Variants of a helical minibinder against a polyketide cyclase

A phenylalanine on a helix of the target, a polyketide cyclase from Streptomyces, touches both helices of the 84-residue starting binder. Every binding effect described here, like every structure, is predicted by computation rather than measured.

Target sequence: MLAGYTGWTNTHPVRLEASIEIEASPDEVWQVLTDLPAYPRWNPFITSTKVTSDGGRLEVGATLRNVMHDRTGDTVFEPELLTVEPGRELRWIGKMGPGWIADGEHRFVIEETGDHRVRLTQSESFTGVAVPFFASQLRSGTLPQFRAMNEALARRVAQTRSG

Starting binder: MKTEEEREEIREEAEEALLAGFLILRVMIPEHKRLAKKAKRLLEKYGPNNKKYQKYSRKADTAAQQIRKYSRVLPDHIEEILAR

That residue, target F133, belongs to a hydrophobic patch with target Y5, M96, I101 and F134. Binder helix 2 also runs along the target's more polar stretch from D70 to E78, which includes a strand. Each trial mutates the incumbent, the best design so far, and is compared with it. Residues belong to the binder unless marked as the target's.

Trial 1. A17V+R72G+H77W ranks worse than the start. Beforehand, A17 in helix 1 rests on target Y5, while in helix 2 R72 grazes target T72 and H77 hydrogen-bonds to target Y5. The variant yields no reliable pose. Two larger side chains may crowd the tyrosine, but no mutation can be singled out.

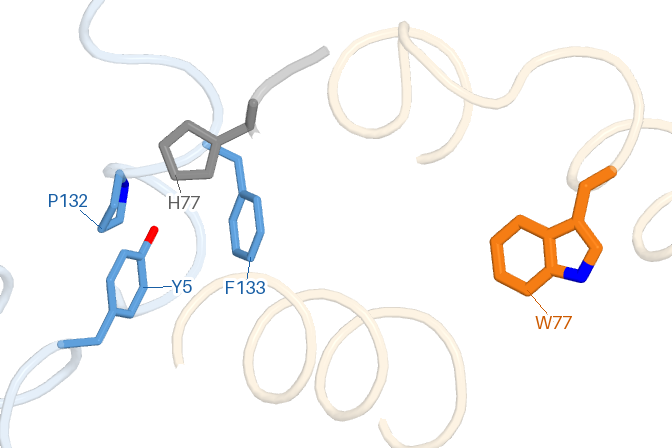
H77W near target Y5, P132 and F133, overlaid on the earlier pose, with the old side chain gray, the new one orange and target residues blue. In every panel, a dashed line is a polar contact in that particular model; the discussion ignores those that don't recur across predictions.

Trial 2. N49Y+Q65S+D76E is far superior by the score and becomes the incumbent. In helix 2, Q65 only leans on target V76, whereas S65 also hydrogen-bonds to its backbone. E76, one methylene longer than the unengaged aspartate, forms a salt bridge with target R71. Loop position 49 has no lasting contact either way. The new polar links plausibly explain the gain, though neither is tested alone.

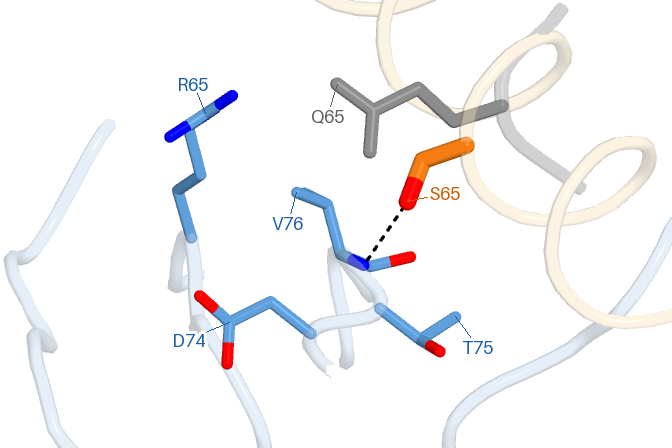
Q65S beside target R65, D74, T75 and V76.

Trial 3. A20V ranks about level with the incumbent and is not kept. In helix 1, the alanine touches target Y5 and P132, while the valine touches target L2, Y5 and F133. Nearby, I24 gains target I101 and V129 but loses target F134, so the changes may roughly cancel.

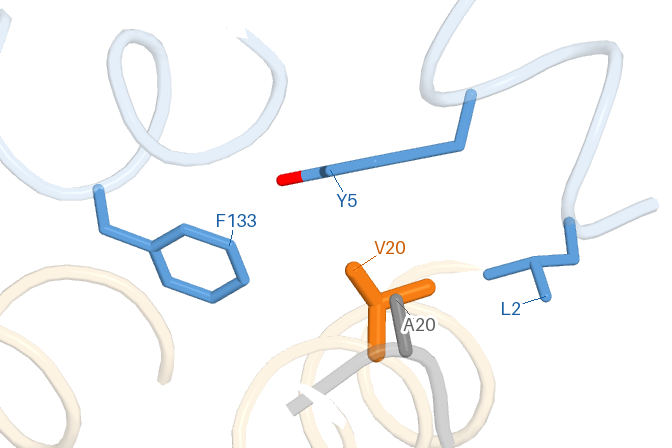
A20V with target L2, Y5 and F133, the old binder overlaid on the new pose.

Trial 4. L23F+R72I+V73N is expected to be a much weaker binder. In the incumbent, L23 in helix 1 meets target V129, R72 hydrogen-bonds to target T72, D74 and T75, and V73 sits against target F133, F134 and Q137. The variant cannot be placed with confidence. A polar amide facing two aromatic rings is one likely cost, and losing arginine's hydrogen bonds is another.

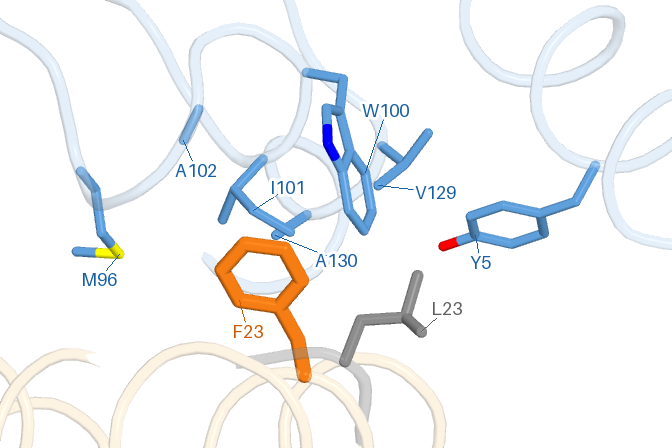
L23F overlaid on the earlier pose, near target W100, I101, V129 and A130.

Trial 5. With A17L+K59W+L74M, predicted affinity is far lower. A17 lies at the fringe of target P132 and F133; in helix 2, K59 just reaches target E78 and L74 rests on target F133. No dependable pose emerges, and the old contacts do not reveal which mutation is responsible.

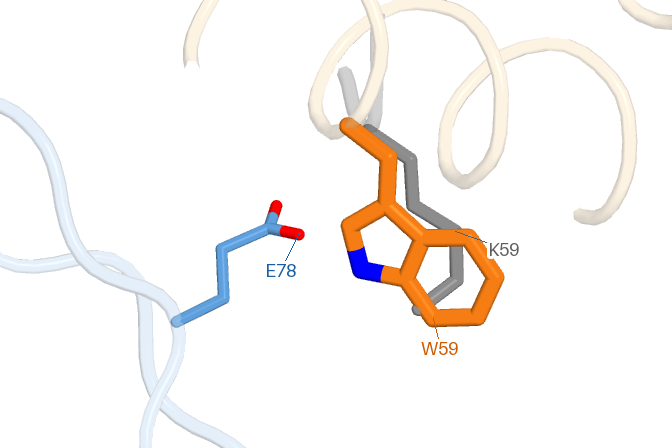
K59W overlaid on the earlier pose, beside target E78.

Trial 6. Q66G+K69Y+H77R, all in helix 2, ranks far worse. Glycine gives up Q66's hydrogen bond to the target V76 backbone. Y69 lies against target M96 and F134 but lacks lysine's salt bridge to target D70 and hydrogen bonds to target T72 and Q137. R77 still touches target F133 without bonding to its backbone. The new packing apparently cannot repay these polar losses.

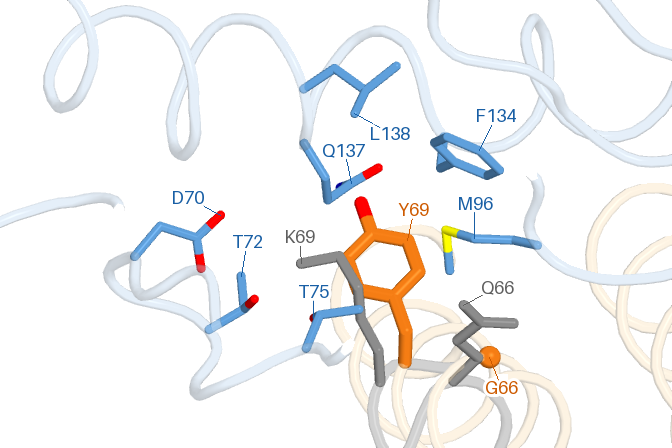
K69Y and Q66G among target D70, T72, T75, M96 and F134.

Trial 7. R72I alone is inferior by the score. The arginine hydrogen-bonds to target T75 and to the backbone of target T72 and D74; isoleucine merely touches target T72. Leaving those polar groups without this donor probably accounts for the drop.

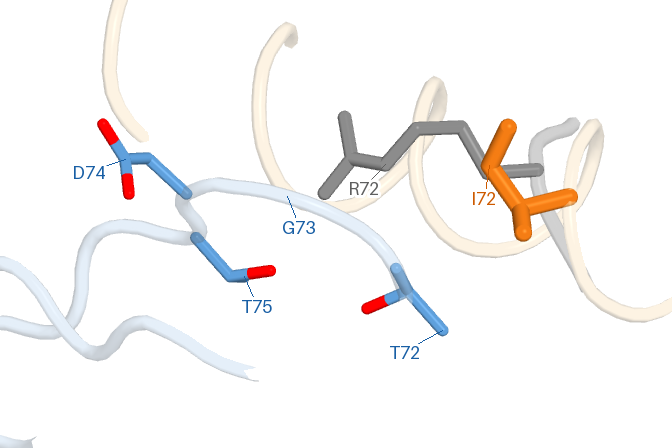
R72I beside target T72, G73, D74 and T75.

Trial 8. Predicted affinity falls steeply for R58Y+T62W+Q66Y. These helix 2 positions line the target strand: R58 pairs with target E78, T62 lies against target V76 and E78, and Q66 bonds to the strand's backbone. The variant has no trustworthy pose, perhaps because three aromatic rings cannot fit where helix and strand run close.

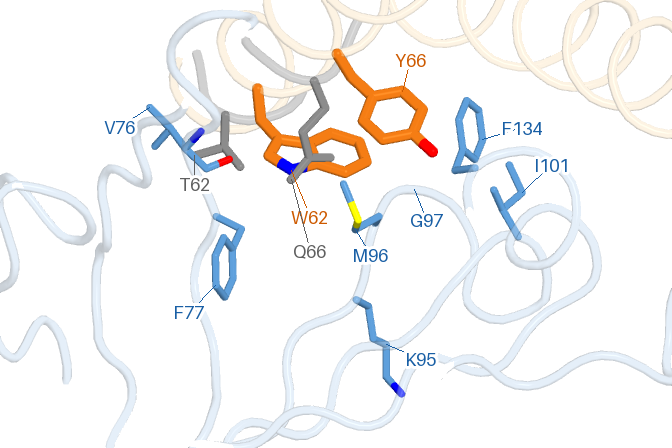
T62W and Q66Y overlaid on the earlier pose, near target V76, F77, K95 and M96.

Trial 9. K59R+R72L+L74R ranks much worse. R59 skims target E78 as the lysine does, but L72 loses arginine's hydrogen bonds, and R74 abandons leucine's contact with target F133. The binder shifts, and I24 also leaves that ring. A charge beside the hydrophobic patch probably adds to the loss at position 72.

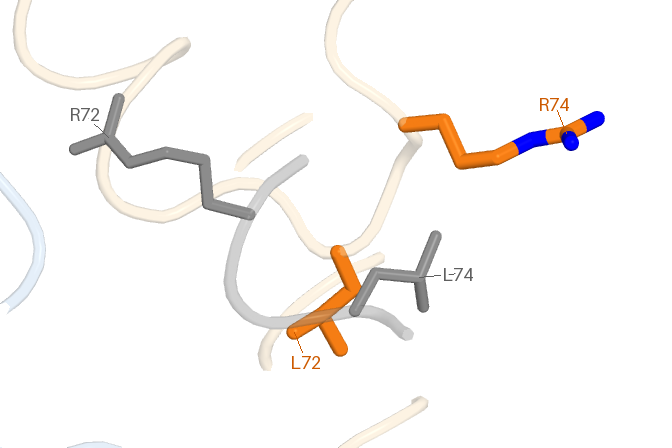
R72L and L74R, the old binder overlaid on the new pose, with no target residue near enough to draw.

Trial 10. T62R by itself is expected to give a far weaker binder. Threonine fits against target V76 and E78, while the arginine variant has no reliable pose. Although the glutamate offers an opposite charge, the space seems to suit a compact side chain.

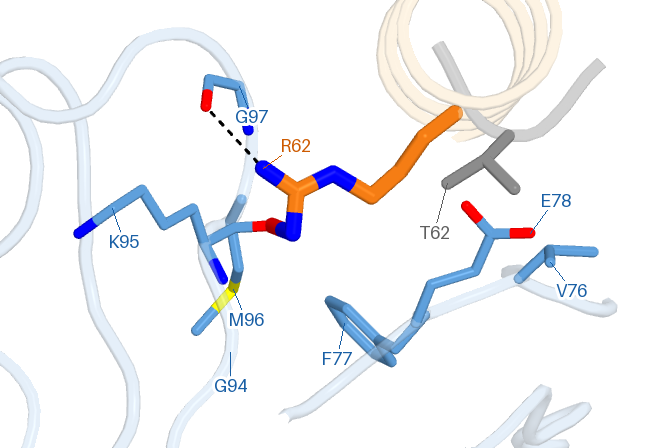
T62R overlaid on the earlier pose, near target V76, F77, E78 and K95.

Trial 11. Y70F ranks better and is carried forward. In helix 2, Y70 contacts target F133, whereas F70 contacts both target F133 and F134. A17 also settles against target Y5. Removing the hydroxyl plausibly lets the ring sit in nonpolar surroundings without burying a polar group.

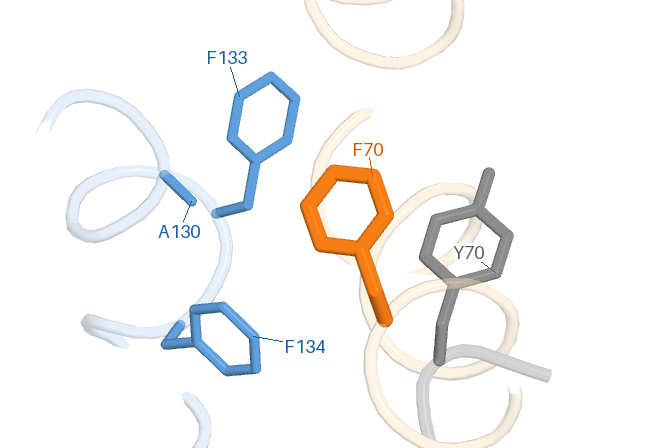
Y70F with target A130, F133 and F134.

Trial 12. D61H+K69M+F70W is far inferior by the score. Position 61 in helix 2 loses a marginal contact with target R65. M69 still touches target T75 and M96 but cannot reproduce lysine's polar links to target D70 and T72. W70 trades target F133 for target M96, and the pose moves. Both the missing charge and the larger ring may contribute.

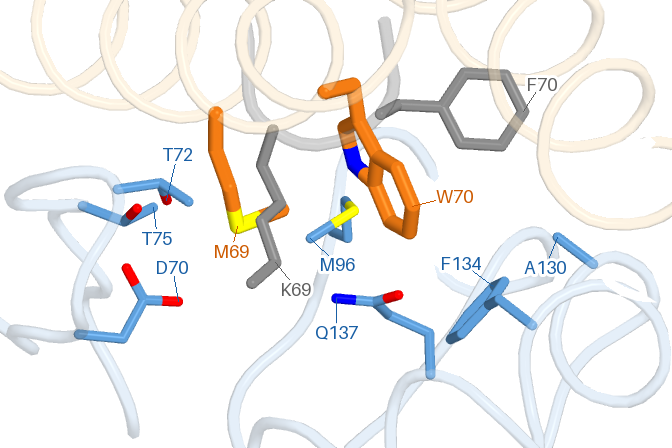
K69M and F70W among target D70, T72, T75, M96 and F134.

Trial 13. For E31G+Q66F+R84M, predicted affinity is much lower. Position 31 in helix 1 and terminal position 84 make no persistent target contact before or after. F66 touches target T75, F77, K95 and M96 but forfeits glutamine's hydrogen bonds to the backbone of target V76, K95 and G97. That loss is the likeliest cause, although glycine could also loosen helix 1.

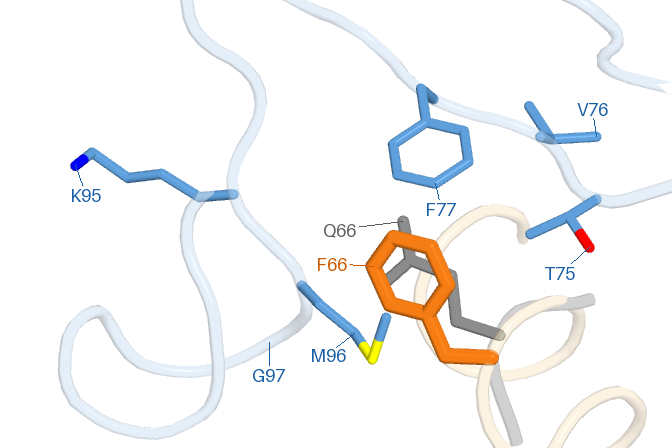
Q66F among target T75, V76, F77, K95, M96 and G97.

Trial 14. A20V+R72I+L74F is expected to be a stronger binder and becomes the incumbent. V20 fits against target L2, Y5 and F133, where alanine makes only glancing contact, and F74 replaces leucine against target F133. I72 loses the backbone hydrogen bond to target T72, but R68 now supplies one. On the previous incumbent, A20V alone is neutral and R72I alone unfavorable, so the gain may come from L74F, from the combination, or from having F70 present.

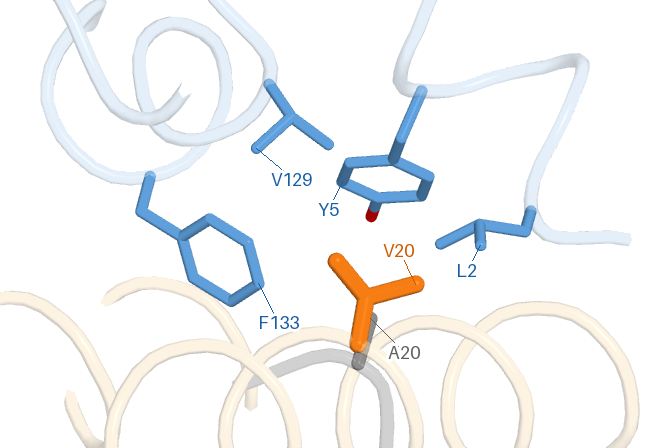
A20V with target L2, Y5, V129 and F133.

Trial 15. K69T+E76Y+H77M ranks worse. T69 hydrogen-bonds to target T75 but drops the salt bridge to target D70, and Y76 drops the one to target R71. M77 touches target F133 and F134 without histidine's hydrogen bond to target Y5. The lost polar pairs probably outweigh the new contacts.

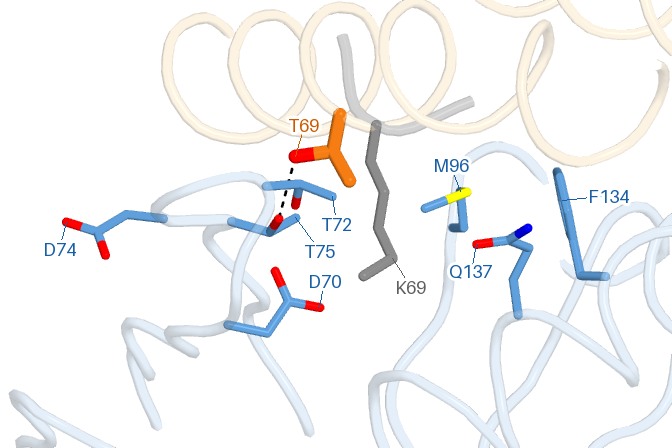
K69T near target D70, T72, T75 and F134.

The best design overall comes from trial 14. It carries A20V+N49Y+Q65S+Y70F+R72I+L74F+D76E and ranks far better than the start.

Final binder: MKTEEEREEIREEAEEALLVGFLILRVMIPEHKRLAKKAKRLLEKYGPYNKKYQKYSRKADTAASQIRKFSIVFPEHIEEILAR

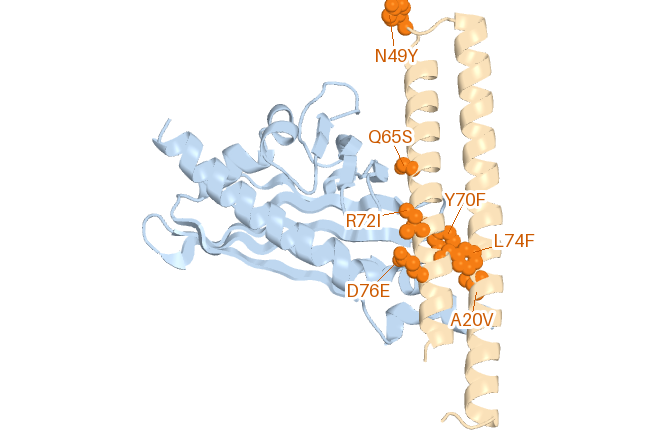
The whole final complex, with the target pale blue, the binder pale orange and side chains that differ from the start as orange spheres.

Against this target, the predictions favor a hydrophobic core bordered by specific polar contacts. V20, I24, F70, V73 and F74 surround target F133, and V27 extends the nonpolar face to target P98, W100 and I101. Phenylalanine is preferred to tyrosine at position 70. At the edge, H77 combines ring packing with a hydrogen bond to target Y5.

Along the target strand, the predictions favor small polar residues at 62 and 65, glutamine at 66 for backbone hydrogen bonds, and an arginine, at 68 or 72, that reaches the target T72 backbone. K59, K69 and E76 complement the charges of target E78, D70 and R71, respectively.

The changes to avoid are bulk at 62, loss of glutamine at 66 or lysine at 69, and polar or charged residues at 73 and 74. Of these, only position 62 is tested by a single mutation; the rest are inferred from combined mutations.